Nanobody replacements at the interface with a Helicobacter rhodanese domain-containing protein

The target is a rhodanese domain-containing protein from Helicobacter, and the sequence used may represent a single domain of it. The site combines helical surface, rich in aromatic and aliphatic side chains, with loop residues that include the C-terminal end of the chain.

Target sequence: MYIKHKSLATPIDLQNDKLDNCIIIDLRSRGYFLISHIPNALNLDSLSRISFIAQENPDKRIVLYCHSGASAADFGNKLVEMGYKNIFYLDENFFNLPKMGITIQYNT

Starting nanobody (VHH) sequence: QLQLVESGGGLVQAGGSLRLSCTASGSTSPGGWFRQGPGKEREFVAYIQLSDGATYYADSVKGRFTISRDNAKNTLYLQMNSLKSEDTAVYYCAAPNLRNPGAIVWGKGTRVTVSS

The predicted pose of the binder on its target:
Amino acid sequence: MYIKHKSLATPIDLQNDKLDNCIIIDLRSRGYFLISHIPNALNLDSLSRISFIAQENPDKRIVLYCHSGASAADFGNKLVEMGYKNIFYLDENFFNLPKMGITIQYNT
Amino acid sequence: QLQLVESGGGLVQAGGSLRLSCTASGSTSPGGWFRQGPGKEREFVAYIQLSDGATYYADSVKGRFTISRDNAKNTLYLQMNSLKSEDTAVYYCAAPNLRNPGAIVWGKGTRVTVSS
Repeated sequence: MYIKHKSLATPIDLQNDKLDNCIIIDLRSRGYFLISHIPNALNLDSLSRISFIAQENPDKRIVLYCHSGASAADFGNKLVEMGYKNIFYLDENFFNLPKMGITIQYNT
Repeated sequence: QLQLVESGGGLVQAGGSLRLSCTASGSTSPGGWFRQGPGKEREFVAYIQLSDGATYYADSVKGRFTISRDNAKNTLYLQMNSLKSEDTAVYYCAAPNLRNPGAIVWGKGTRVTVSS
């Protein structure tokens, strides 16, 4: 697996991961989220709100994504530095996700 | 081929109103409005969910702008009331790309200028 954005958080290997038992966080601005997003993702860009979710769900994977992976890697660093061990991220451009097998919800 | 065409922009005095339209020439329907002001990044304005008609607005336009759509005409509208100079921008409508839902189809934009 090639890593474009390094992080203390764990990158998801999309070829081998079904994203089961996870909470997916979309870090993009709301307008982009409303157009299309991963089903059931939460649209949040607040470190404190995301850290609360990680704290309350230690047995689930917290999976961050954004436009390119850069913000997800950065938030991942911050969350791991705060002590959370269940932090993951998608190191991939959002527009590539459908061809990598990820269902994308959109307005139709 | 999906194409989005905005219209209705123009010059208006502060406190005035404009109604923008976005017509799609394809199978998908536009659901959102964005804008880009001078020297600023493109920002969300309003969205209407096709499935249930739920609407969403940026805080800066709540109570002043109303999004709606006419499904028969495949047309998205943005009624802009109580316009402020801060609303000056190029307004774009947006739809998901049906062949790659991770991508956005943008219209060409329509310019709105609010003079004081």

Residues are numbered sequentially along each chain, not by an antibody scheme. At the start, binder F34, F44, Y47, Y56, I104 and W106 together cover target G31, Y32, L34 and I35. Binder P96, L98 and P101 gather around target Y106, while binder Y47 and L50 reach target N107 and T108, respectively.

All structures and outcomes here come from computational prediction, not from measurement. Each round compares one variant with the template, the best design up to that point.

Round 1. Binder L98P greatly increases predicted affinity. Leucine rests against target Y106, whereas proline only grazes it, so added contact does not explain the gain. Proline may instead restrict the binder's CDR3 loop to a shape that suits the site. L98P enters the template.

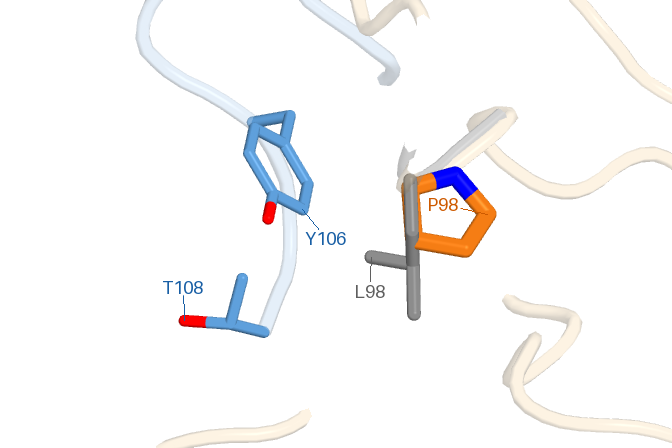
L98P is shown with target Y106 and T108, with the old side chain in gray, the new one in orange and target residues in blue. Only one of the repeated predictions is pictured each time, with dashes for its possible hydrogen bonds; a bond that most other predictions lack is treated as absent in the text.

Round 2. With binder P101K, the modelled interaction gets weaker. Lysine keeps the backbone hydrogen bond to target S36 and the packing on target I104 and Y106, but loses target P98. Binder Y47, I48 and Q49 also lose contacts with target N107. A compact ring probably fits this largely nonpolar patch better than a long, charged chain.

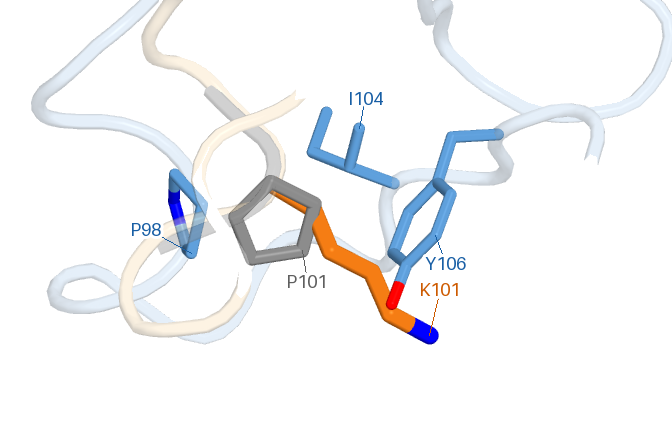
P101K is shown with target P98, I104 and Y106.

Round 3. Predicted affinity is much lower for binder N100A. Asparagine forms a hydrogen bond to the backbone of target F95, which a methyl side chain cannot make. The variant has no reliably predicted pose, so the missing bond is a plausible cause only.

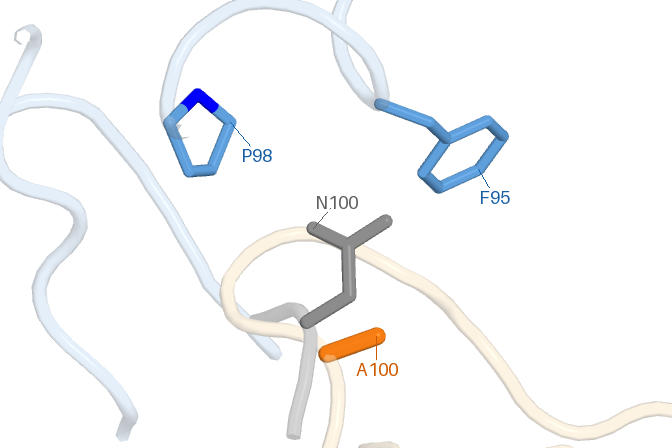
N100A is shown with target F95 and P98.

Round 4. Binder G102V is expected to reduce affinity sharply. Glycine lies at the edge of contact with target F94, F95, P98 and I104, and valine presses against all of them. Meanwhile, binder N100 loses its bond to target F95, and binder F34 loses its packing on target Y32. The added bulk appears to displace neighbouring interactions.

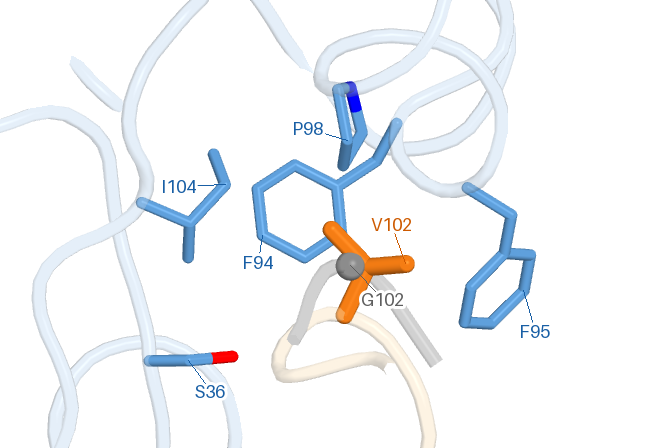
G102V is shown among target S36, F94, F95, P98 and I104.

Round 5. Predicted affinity decreases with binder P96I. Both residues pack against target I35 and Y106, so the contacts offer no clear explanation. The larger, branched side chain may fit the available space less well.

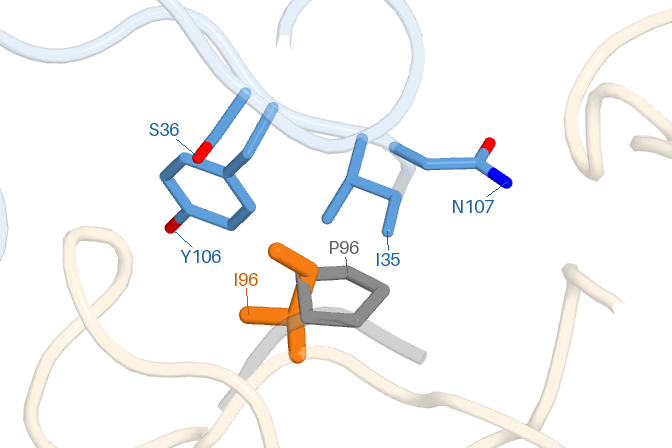
P96I is shown with target I35, S36, Y106 and N107.

Round 6. Binder P101D makes the modelled interaction much weaker. Proline sits against target P98, I104 and Y106, while the aspartate variant cannot be placed with confidence. As with lysine, a charge is probably costly on this hydrophobic surface, and the loop also gives up proline's rigidity.

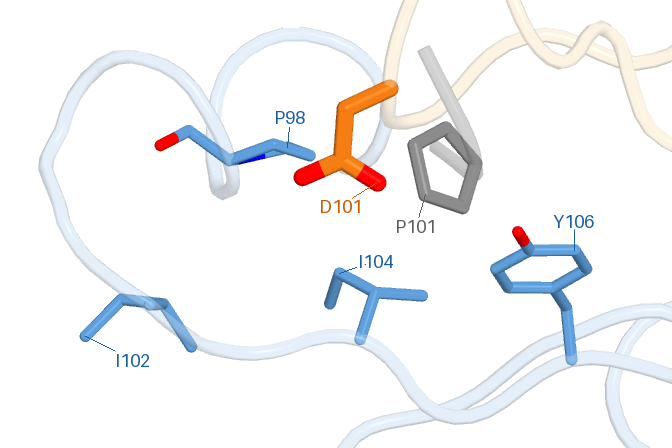
P101D, laid onto the earlier design's pose, is shown with target P98, I102, I104 and Y106.

Round 7. Binder A103G causes a large decrease in predicted affinity. Either residue makes only marginal contact with target F95. Farther away, target N107 loses hydrogen bonds with binder I48 and Q49 and packing with binder L50, although Q49 now packs against it. The effect is probably indirect, with glycine making the loop too flexible.

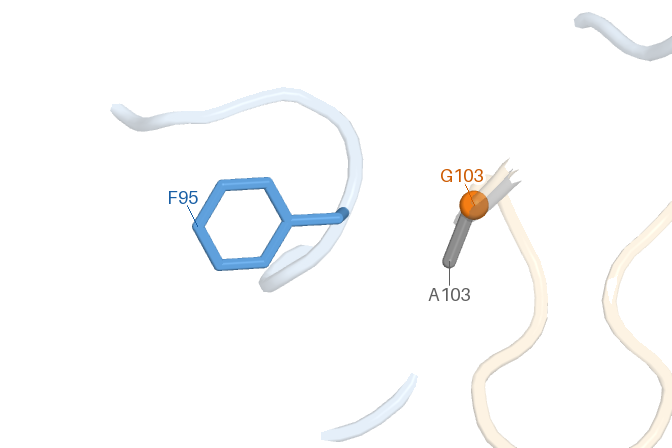
A103G is shown beside target F95.

Round 8. The modelled interaction is far weaker with binder N100V. Valine is close to asparagine in size but lacks the amide that bonds to the target F95 backbone. No dependable pose emerges, though the result suggests that filling the space is not enough.

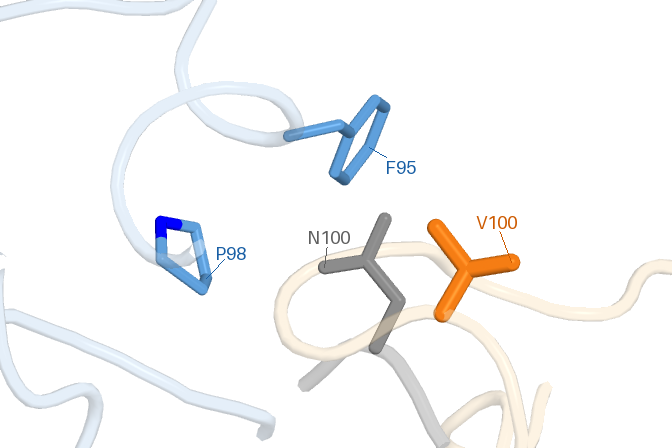
N100V is shown with target F95 and P98.

Round 9. Predicted affinity is higher with binder T28K. Neither residue, in the CDR1 region, holds a consistent target contact in this comparison, and binder Y47 and I48 lose their interactions with target N107. The contacts therefore do not account for the gain. T28K joins L98P in the template.

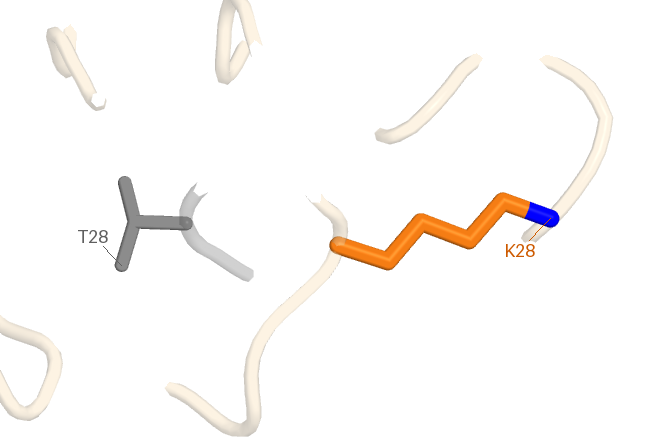
T28K is shown with the old binder laid onto the new pose and no target residue close enough to draw.

Round 10. Binder N100R greatly lowers predicted affinity. Arginine lies against target F95 but does not reproduce the hydrogen bond to its backbone. The adjacent binder P101 also loses its bond to target S36 and its packing on target I104, suggesting that the long side chain disturbs the loop. A new bond from binder Y47 to the target N107 backbone does not compensate.

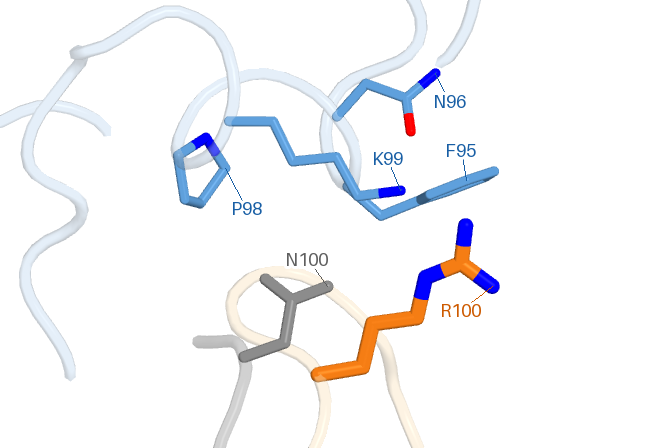
N100R is shown with target F95, N96, P98 and K99.

Round 11. With binder P96M, the modelled interaction gets much weaker. Proline contacts target I35 and Y106, but the methionine variant's placement is too uncertain to assign contacts. Together with P96I, this points to limited room for a larger side chain.

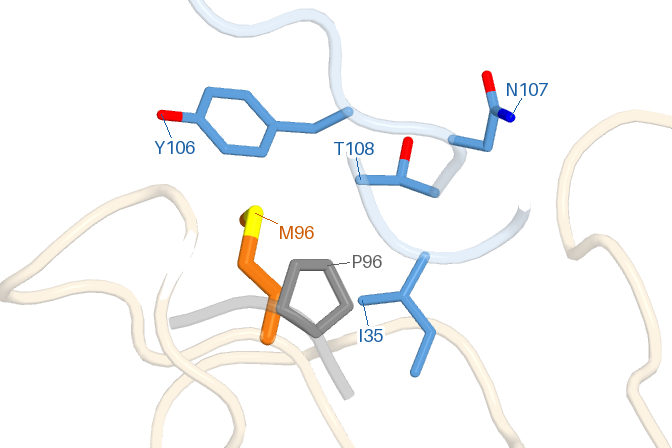
P96M is shown with target I35, Y106, N107 and T108.

Round 12. Binder I104L is expected to reduce affinity substantially. Both isomers pack on target Y32 and I35, so the contacts leave the loss unexplained. Isoleucine's branching next to the backbone may give a closer fit to the helix or better support the binder loop.

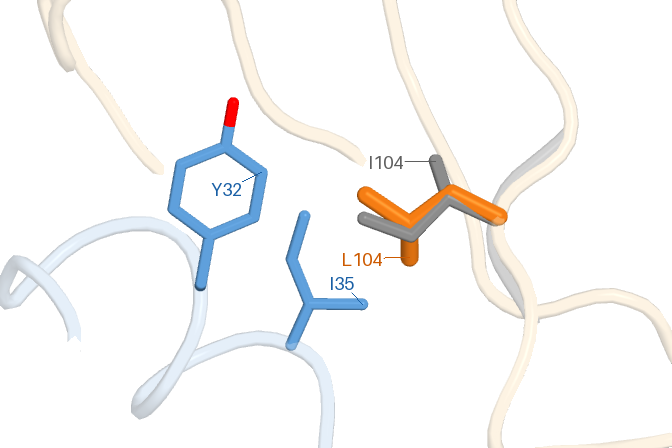
Binder I104L is shown with target Y32 and I35.

Round 13. The modelled interaction gets stronger with binder P96A. Alanine keeps the contact with target Y106 and gives up target I35, while binder Y47 and I48 regain hydrogen bonds to target N107 and Y47 packs on it again. A small residue may let the surfaces settle together, consistent with the losses for isoleucine and methionine. P96A is carried forward with T28K/L98P.

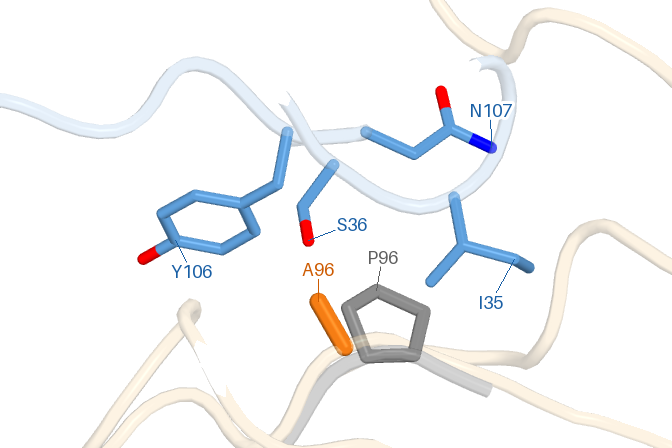
P96A is shown with target I35, S36, Y106 and N107.

Round 14. Binder P98L, which restores the starting residue, decreases predicted affinity. Proline brushes target Y106, and leucine now has no persistent target contact. The result agrees with round 1 and again suggests that proline contributes through loop shape. The template keeps proline.

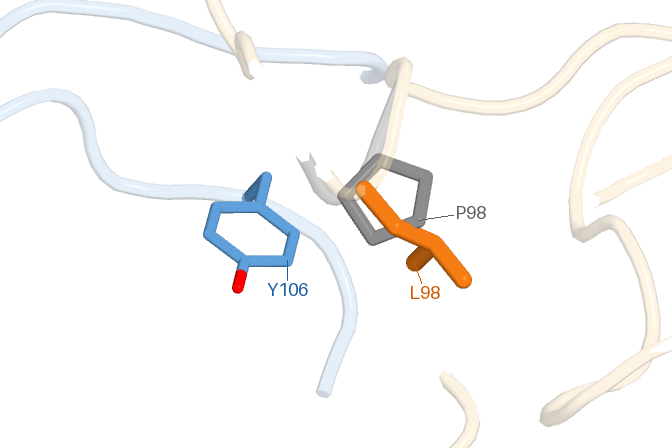
Binder P98L is shown beside target Y106.

Round 15. Predicted affinity is essentially unchanged by binder L50Q. Leucine packs on target N107 and T108 and bonds to N107 through its backbone, whereas glutamine only skims both. Binder Y47 and I48 also lose their contacts with N107, but binder S51 gains a backbone-to-backbone hydrogen bond with T108. These changes may offset one another, and the template retains leucine.

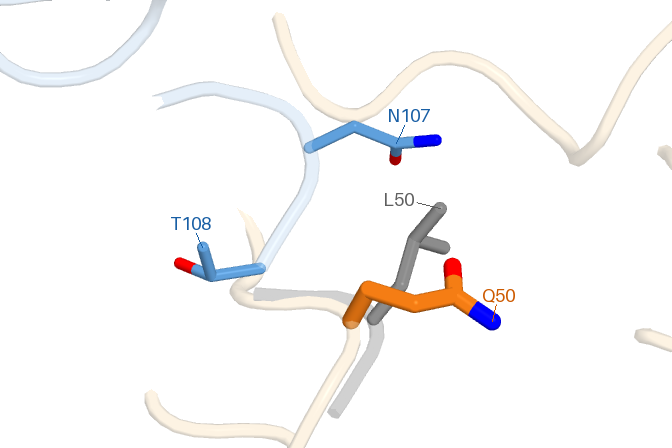
L50Q is shown with target N107 and T108.

Round 16. Predicted affinity is far lower with binder N100I. The bond to the target F95 backbone disappears, and isoleucine makes only a glancing contact with target Y106. Hydrogen bonds around target N107 and T108 also rearrange, with both gains and losses. Every replacement tried at this position removes the asparagine amide, which is the likeliest common cause.

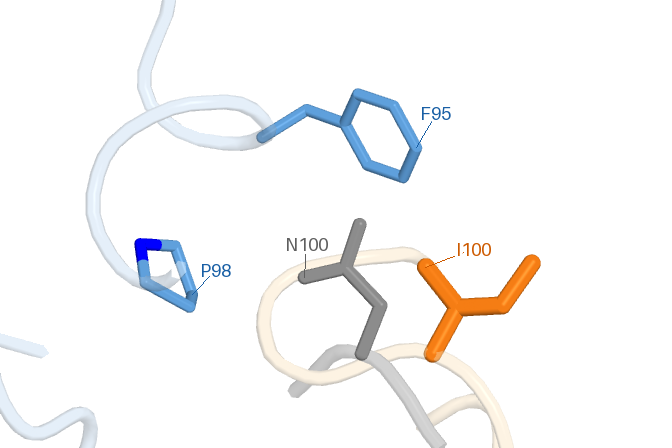
N100I is shown with target F95 and P98.

Round 17. Binder Y47F leaves the modelled interaction about as strong as before. Phenylalanine preserves packing on target L34, I35 and N107 but lacks tyrosine's hydrogen bonds to N107 and the L34 backbone. The aromatic ring thus seems to matter more than the hydroxyl. The template keeps tyrosine.

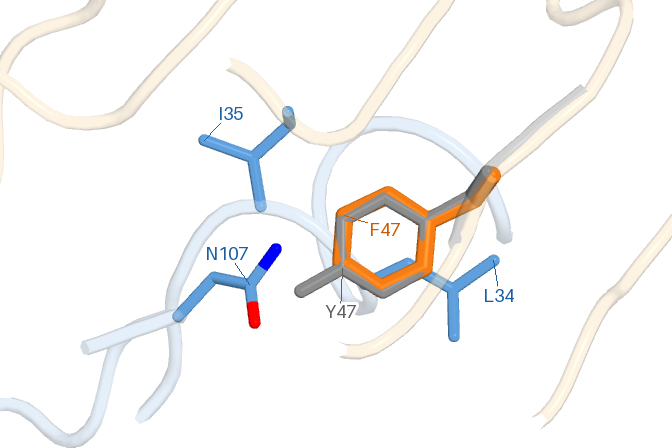
Y47F is shown with target L34, I35 and N107.

The best design of the series is T28K/P96A/L98P. Its predicted affinity is much higher than that of the starting nanobody, and its interface is modelled with confidence.

Final sequence: QLQLVESGGGLVQAGGSLRLSCTASGSKSPGGWFRQGPGKEREFVAYIQLSDGATYYADSVKGRFTISRDNAKNTLYLQMNSLKSEDTAVYYCAAANPRNPGAIVWGKGTRVTVSS

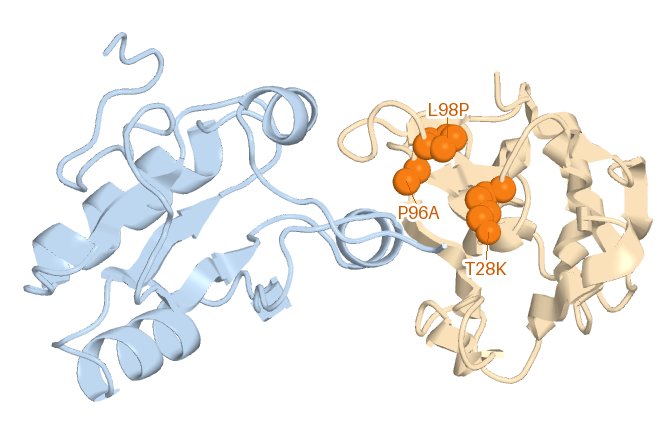
The final complex is shown with the target in pale blue, the binder in pale orange and the side chains that differ from the start as orange spheres.

Against this target, the predictions favor a precisely shaped CDR3 loop. Binder N100 supplies an amide for the target F95 backbone, and binder P101 sets a nonpolar ring against target P98, I104 and Y106 while its backbone bonds to target S36. Around them, the preferred binder residues are a small alanine at 96, a rigid proline at 98, glycine at 102, alanine at 103, and isoleucine at 104 against target Y32 and I35.

Binder F34, F44, Y47, Y56 and W106 provide aromatic cover for the target helix from G31 to I35. Of these, only position 47 is varied, and phenylalanine serves about equally well there. Binder residues 47 to 50 engage target N107 and T108 through contacts that appear more adaptable, with leucine or glutamine accepted at 50. Lysine is favored at binder position 28, and in the final model it packs on target T108 and bonds to its backbone, although that contact is not steady when the replacement first appears.

The predictions disfavor added bulk at binder positions 96 and 102, charge at 101, leucine at 98 or 104, glycine at 103 and, most consistently, loss of the asparagine at 100.